# Redesigning a minibinder against acylphosphatase

The target is an acylphosphatase from Actinomycetes.

Target sequence: MGRGATQGPGQGDRPGPRTSAAARVRGRVQGVGFRWWFRSELERRGLTGTATNLADGSVEVTLAGAADAVADLLAALHGPDAPGRVDAVDPLPPPPSER

Starting minibinder: SPDYREYLKPGETREELLERLRRLLERLREARERGELTERAVYEILREYGIKFVPPAIGEALDAVVDGKAGLEEIIRAVERAIEEVERQPA

All structures and binding effects here are computed rather than measured, and they may be mistaken.

## Helix 3 and its neighbours

The predicted binding call for K52M with D63E is a loss. In the starting binder, loop residue Lys52 hydrogen-bonds to the backbone of target Ala82 and Gly84. Methionine has no side-chain donor and rests on target Pro80 and Pro83 instead. On binder helix 3, Glu63 keeps the aspartate's salt bridge to target Arg35 but not its hydrogen bond to the Gly31 backbone. Lost hydrogen bonding at either site could be responsible. The starting design remains the parent sequence, the best so far and the base for the next variant.

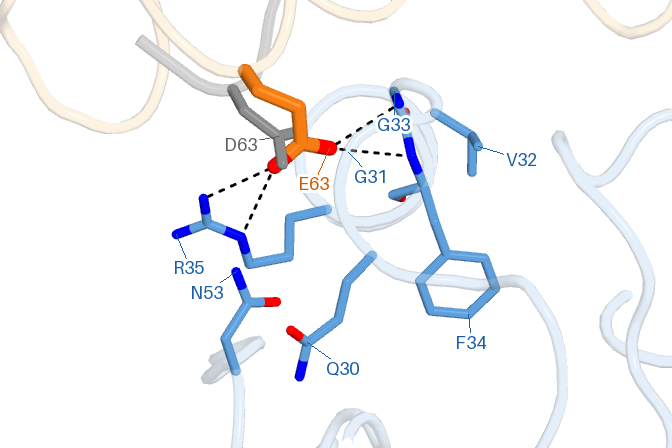
D63E near target Gly31 and Arg35, with the old side chain in gray, the new one in orange and target residues in blue. Each close-up shows one of several predicted models, with close polar atoms joined by dashes; the description keeps to bonds found in a majority of the models.

Seemingly, the D63I/V66E/D67Q variant's predicted affinity is far lower than that of the parent sequence. In the parent's helix 3, Asp63 and Asp67 pair with target Arg35, while Val66 lies against target Arg35, Trp36 and Arg39. The mutations remove both aspartates and put a charge where the nonpolar valine was. That plausibly disrupts the patch, but the variant cannot be placed reliably on the target, so its contacts are unknown.

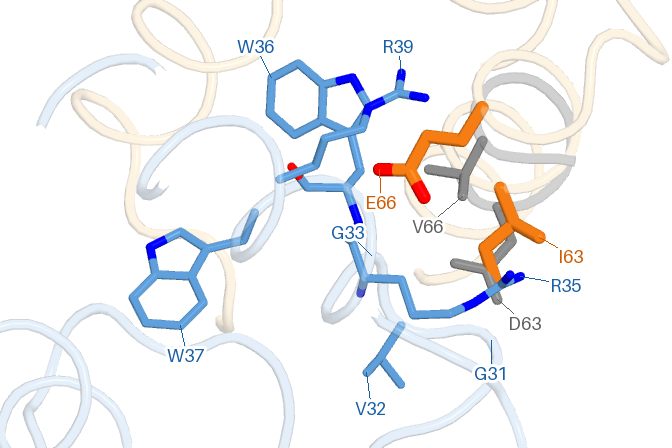
D63I and V66E near target Gly31, Arg35, Trp36 and Arg39, with the variant laid onto the earlier design's pose.

The D63E/V66S variant is expected to lose affinity. This time binder Glu63 holds the salt bridge to target Arg35 and also hydrogen-bonds to the target backbone from Gly33 to Arg35. Binder Ser66 touches target Trp36 and hydrogen-bonds to Arg39, but lacks valine's broader packing. Binder Val42 and Tyr43 also let go of target Trp36 and Trp37, respectively. The new hydrogen bonds apparently do not repay the lost packing.

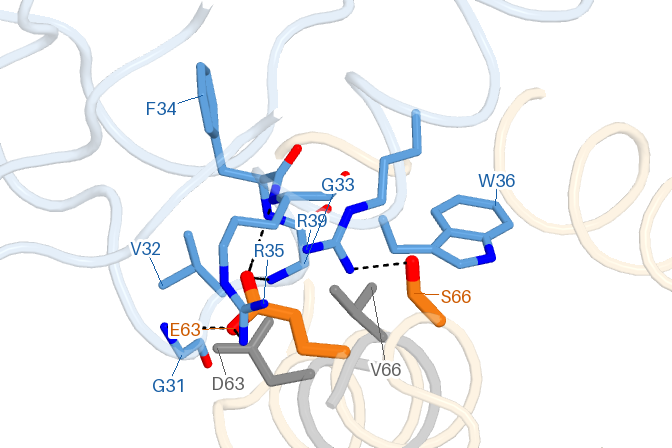
D63E and V66S beside target Gly33, Phe34, Arg35, Trp36 and Arg39.

With the E39M/V66D variant, the prediction is this: it binds the target far worse. The new contacts look attractive. On binder helix 2, Met39 removes a negative charge near target Glu43 and reaches Trp36, while binder Asp66 forms salt bridges with target Arg35 and Arg39. However, binder Tyr43 loses its hold on target Trp37 and Glu41. One possible cost is stripping water from a carboxylate beside the tryptophan ring, though the methionine cannot be cleared of blame.

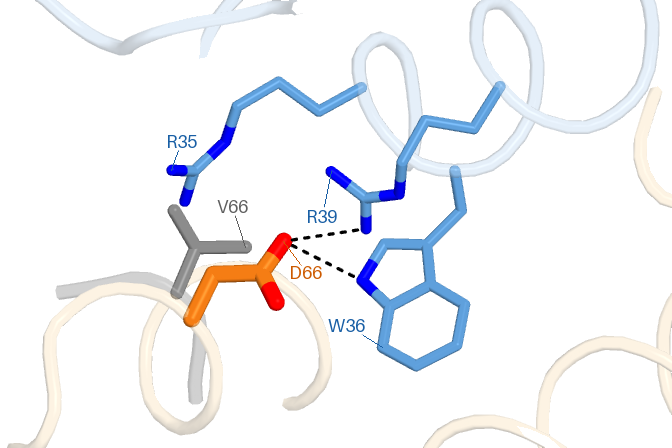
V66D among target Arg35, Trp36 and Arg39, with the old binder laid onto the new pose.

The K52R/V54D variant is about equal to the parent sequence in modelled binding. In the binder's loop, Arg52 still donates a hydrogen bond to the target backbone, now at Pro80, which may be why it can stand in for lysine. Binder position 54 only grazes the target as either valine or aspartate. Neither mutation is carried forward.

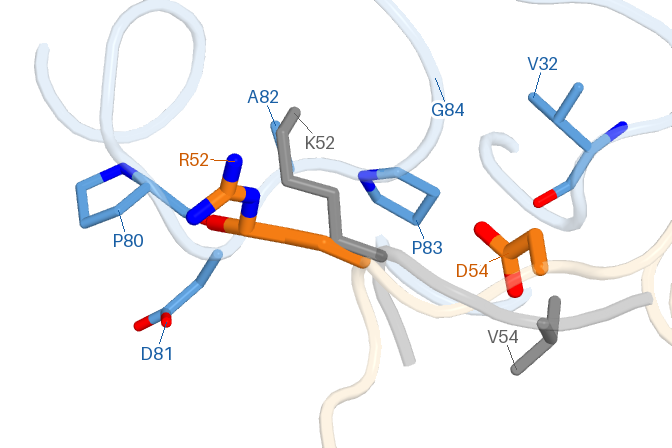
K52R and V54D near target Val32 and the loop from Pro80 to Gly84.

L46I/P56T/D63Q is worth a look because it is predicted to impair binding severely. On binder helix 2, Ile46 meets target Trp36 as leucine did, although binder Val42 loses that ring. Binder position 56, on helix 3, stays at the fringe. The clearest chemical change is at binder Gln63, which lies against target Arg35 without a charge to pair with it and drops the bond to the Gly31 backbone. It is a likely contributor, but is not tested alone.

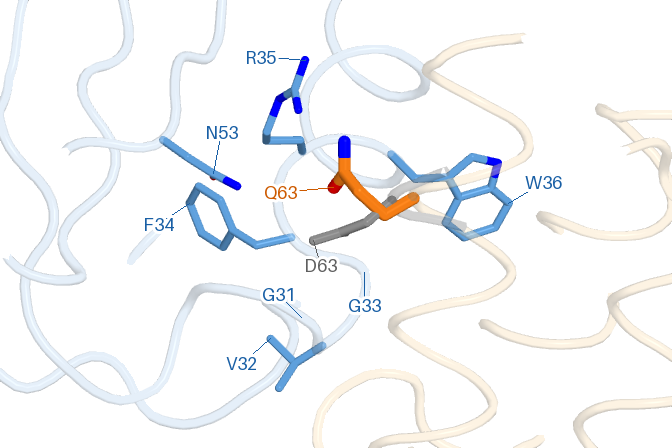
D63Q beside target Gly31 and Arg35.

## Helix 2, the loop and the surface around target Trp36

For I51V with F53Y, the computed binding call is a gain. Binder loop residue 51 becomes one carbon smaller, keeps target Trp36 and Pro83, and exchanges target Trp37 for Asp81. Binder position 53 has no lasting contact with the target before or after. Meanwhile, binder Tyr43 leaves target Trp37 to pack against Arg44 and hydrogen-bond with it. The altered loop may let helix 2 settle differently, though neither mutation can be credited separately. Both enter the parent sequence.

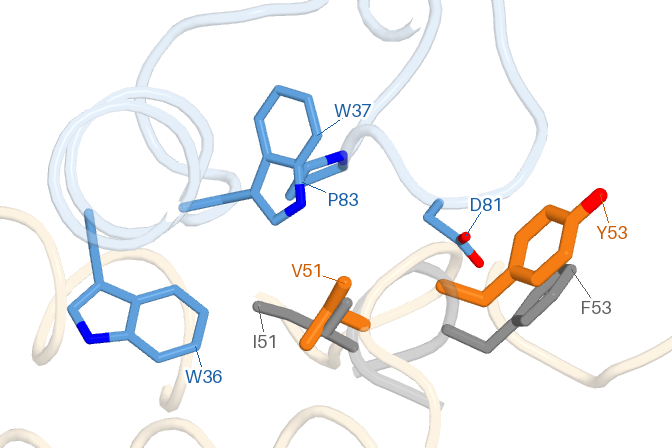
I51V and F53Y with target Trp36, Trp37, Asp81 and Pro83.

The Y43M/G59L variant's affinity, as modelled, seems higher than that of the parent sequence. Binder Met43 gives up tyrosine's hydrogen bonds to target Glu41 and Arg44 and lays its flexible chain along target Trp36, Arg39, Ser40 and Glu43. On binder helix 3, Leu59 supplies a nonpolar side chain against target Val32, which glycine hardly reached.

The binder also shifts as a whole. Its Glu39 leaves the like charge of target Glu43 and pairs with target Arg39, its Arg40 meets target Glu43, and its Arg47 bonds to the backbone of target Ser40. Binder Lys52 releases target Ala82 and Gly84. Better packing and charge pairing may together outweigh the lost hydrogen bonds. Both mutations are kept.

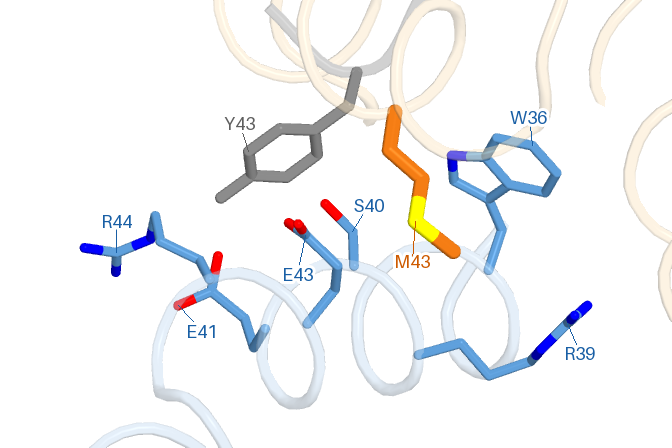
Y43M against target Trp36, Arg39, Ser40, Glu41, Glu43 and Arg44.

The L17Q/V42S/A57P variant is expected to gain affinity. Binder positions 17, on helix 1, and 57, on helix 3, make no persistent target contact in either form. On helix 2, binder Ser42 touches target Trp36 as valine did. Relative to the parent, binder Val51 gains packing against target Trp36 and Trp37, which hints at an indirect adjustment, but contacts at the mutated sites do not explain the result. All three mutations join the parent sequence.

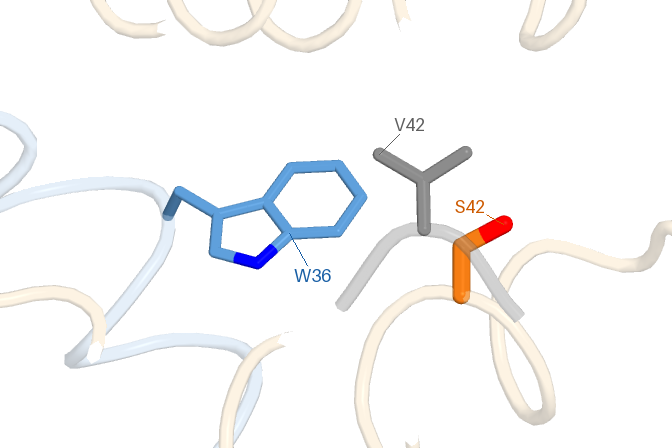
V42S next to target Trp36.

## Along the target helix from Arg35 to Arg44

Here is how the V65T/D67E variant comes out: it is predicted to bind worse. On binder helix 3, Val65 sits against target Trp36, whereas the similarly shaped but more polar threonine only brushes it. Binder Ser42 and Ile75, the latter on helix 4, lose that ring too. Since binder Glu67 preserves the salt bridge to target Arg35, looser packing around the tryptophan is the more visible explanation. The parent sequence stands.

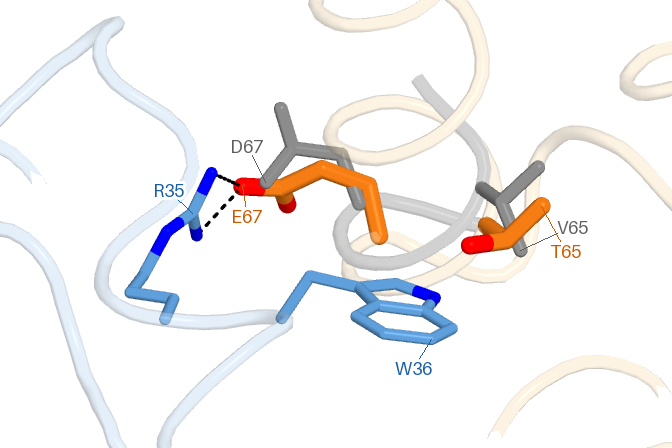
D67E and V65T beside target Arg35 and Trp36.

The R47K/L59A/L62G variant is a far weaker predicted binder than the parent sequence. On binder helix 2, Arg47 hydrogen-bonds to target Ser40 and pairs with Glu43; lysine, with fewer hydrogen-bond donors, pairs with target Glu41 instead. On helix 3, binder Ala59 still reaches target Val32, but Gly62 has no side chain to replace leucine against target Trp36. Glycine also tends to destabilize helices. The binder moves, and its Met43 loses target Arg39 and Glu43, so several causes are plausible.

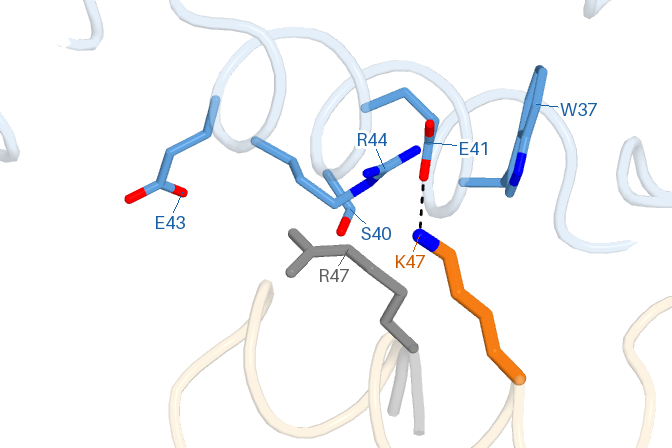
R47K near target Ser40, Glu41, Glu43 and Arg44.

S42E/L62F deserves a look because it greatly impairs computed binding. Binder Ser42 and Leu62 both touch target Trp36 in the parent. Afterwards, Glu42 scarcely reaches the ring and Phe62 has no stable target contact, while binder helix 2 loses contacts with target Ser40 and Glu43. The new charge, the rigid phenyl ring or both may spoil the fit around the tryptophan.

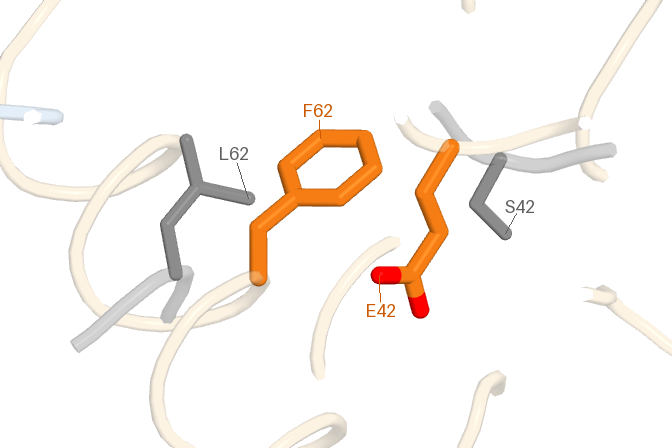
S42E and L62F, with the old binder laid onto the new pose and no target residue close enough to be drawn.

The predicted binding call for L62D/D63E/D67G is a large loss. On binder helix 3, a carboxylate replaces the leucine that meets target Trp36. Of the aspartates paired with target Arg35, one is lengthened and the other removed. No dependable bound arrangement emerges, so damage to both packing and charge pairing is only an inference from the parent's contacts.

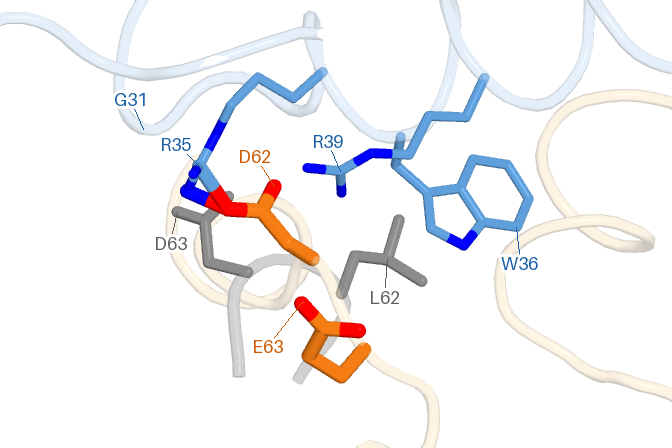
L62D and D63E with target Gly31, Arg35, Trp36 and Arg39.

Seemingly, the M43H/V51D variant's predicted affinity is about the same as that of the parent sequence. Binder His43 retains most of methionine's packing and hydrogen-bonds to target Glu43. Binder Asp51 keeps target Trp37 but loses Gly33, Trp36 and Pro83, and binder Arg47 loses its salt bridge to target Glu43. The histidine may compensate, or these contacts may matter less than they appear to. The mutations are not retained.

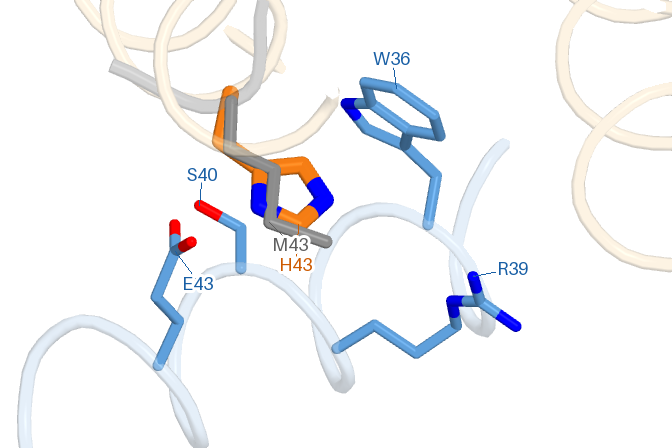
M43H against target Trp36, Arg39, Ser40 and Glu43.

The M43Y/L59G variant is expected to lose affinity. It restores the starting residues at both sites, and several old contacts return: binder Tyr43 bonds to target Glu41, and binder Lys52 to the backbone of target Ala82 and Gly84. Binder Gly59 offers little to target Val32, and binder Arg47 releases target Ser40. This reversal supports the value of Met43 and Leu59 as a pair, without separating their shares. Both stay in the parent sequence.

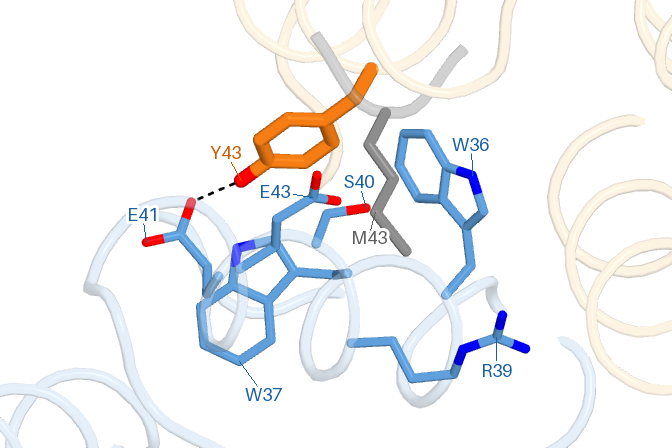
M43Y beside target Trp36, Trp37, Ser40 and Glu41.

For the R47M/L62I variant, the prediction comes down to this: it binds far worse. Binder Met47 rests on target Trp37 but cannot reproduce arginine's polar bonds to target Ser40 and Glu43. Binder Ile62 still touches target Trp36, although branching closer to the backbone may alter its fit, and binder Met43 and Val51 both lose some packing. As in the earlier variant with R47K, position 62 changes too, so the arginine's own contribution is unresolved.

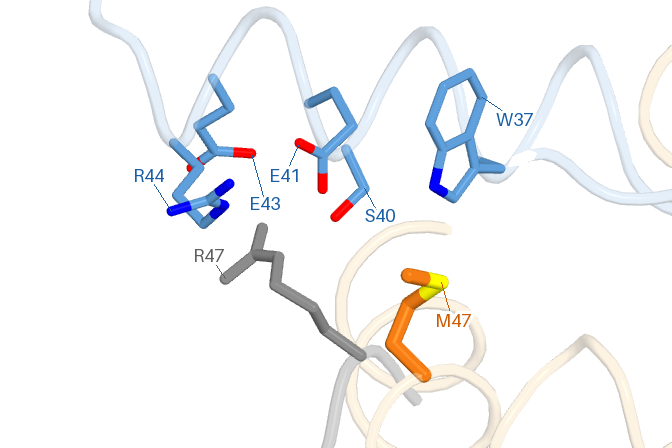
R47M near target Trp37, Ser40, Glu43 and Arg44.

The D63S/V66E variant is modelled as a much weaker binder than the parent sequence. Binder Ser63 offers target Arg35 a hydrogen bond in place of a salt bridge. Binder Glu66 makes its own salt bridge to that arginine but gives up valine's contact with target Trp36. Moving the acid one turn along the helix appears to be a poor trade, perhaps because it then occupies a site suited to nonpolar packing.

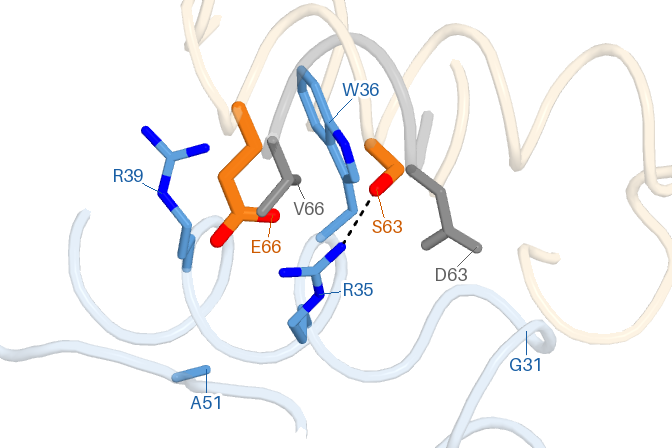
V66E and D63S near target Arg35, Trp36 and Arg39.

## Helix 2 opposite target Arg39 and Glu43

E39D/R40Q is worth examining because it leaves predicted binding about where it was. The shorter binder Asp39 no longer reaches target Arg39, and the neutral binder Gln40 touches target Glu43 without pairing charges. Both salt bridges vanish at no evident cost, possibly because water competes well for these groups. The parent sequence is unchanged.

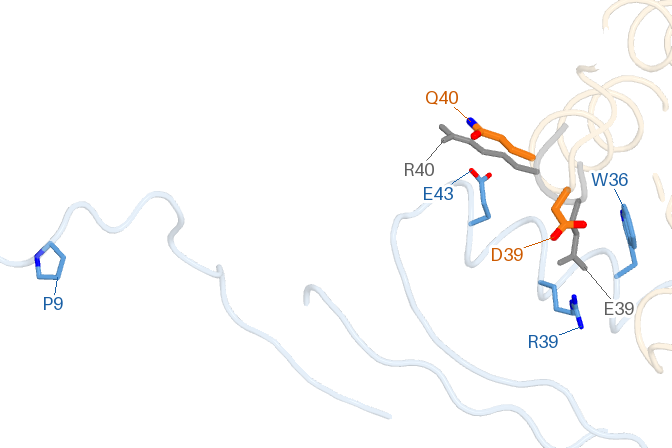
R40Q and E39D with target Trp36, Arg39 and Glu43.

The computed binding call for S42W with M43F is essentially no change. Binder Trp42 meets target Trp36 as serine did, and binder Phe43 covers the same target residues as methionine. Binder Leu72 also comes into contact with target Trp36. This part of helix 2 seems to have room for aromatic side chains without benefiting from the added bulk, and neither mutation is adopted.

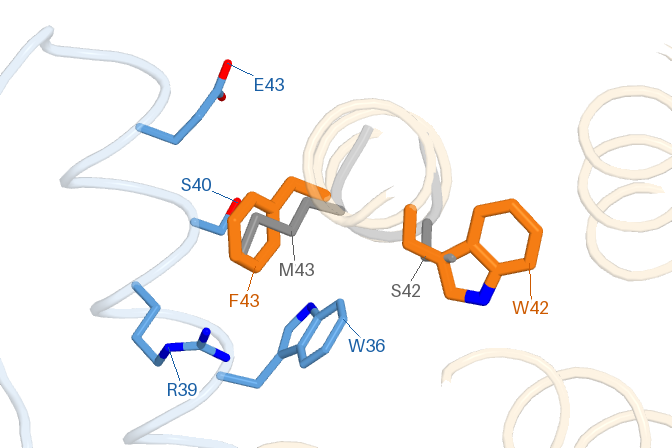
M43F and S42W against target Trp36, Arg39, Ser40 and Glu43.

## The whole interface

The best design carries L17Q, V42S, Y43M, I51V, F53Y, A57P and G59L. It is predicted to bind far better than the starting minibinder, and its interface is modelled with confidence.

Final sequence: SPDYREYLKPGETREEQLERLRRLLERLREARERGELTERASMEILREYGVKYVPPPILEALDAVVDGKAGLEEIIRAVERAIEEVERQPA

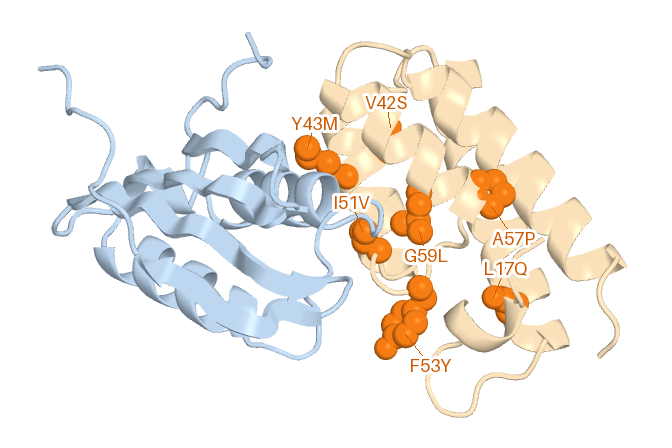
The whole final complex, with the target in pale blue, the binder in pale orange and side chains that differ from the start as orange spheres.

The predictions favor a largely nonpolar cradle for target Trp36, formed by binder Met43, Leu46, Val51, Leu62, Val65, Val66 and Ile75, with Ser42 alongside. Next to it, they favor aspartates at binder positions 63 and 67 to pair with target Arg35. Every variant that alters Leu62, Asp63, Val66 or Asp67 loses predicted affinity, although each carries more than one mutation. On the flanks, the favored binder has Leu59 against target Val32, introduced together with Met43, and Arg47 bonded to target Ser40 and Glu43. Lysine or arginine at binder position 52 can hydrogen-bond to the backbone of the target loop around Pro80.

There is more freedom at binder positions 39 and 40, whose salt bridges appear dispensable. In the combinations tried, the binder also tolerates tryptophan at 42, histidine or phenylalanine at 43, and aspartate at 51. The predictions argue against polar or charged replacements for binder Val65 and Val66, changing the shape of Leu62, and neutralizing or lengthening Asp63. They also caution against trading packing on target Trp36 for an extra hydrogen bond or salt bridge from helix 3.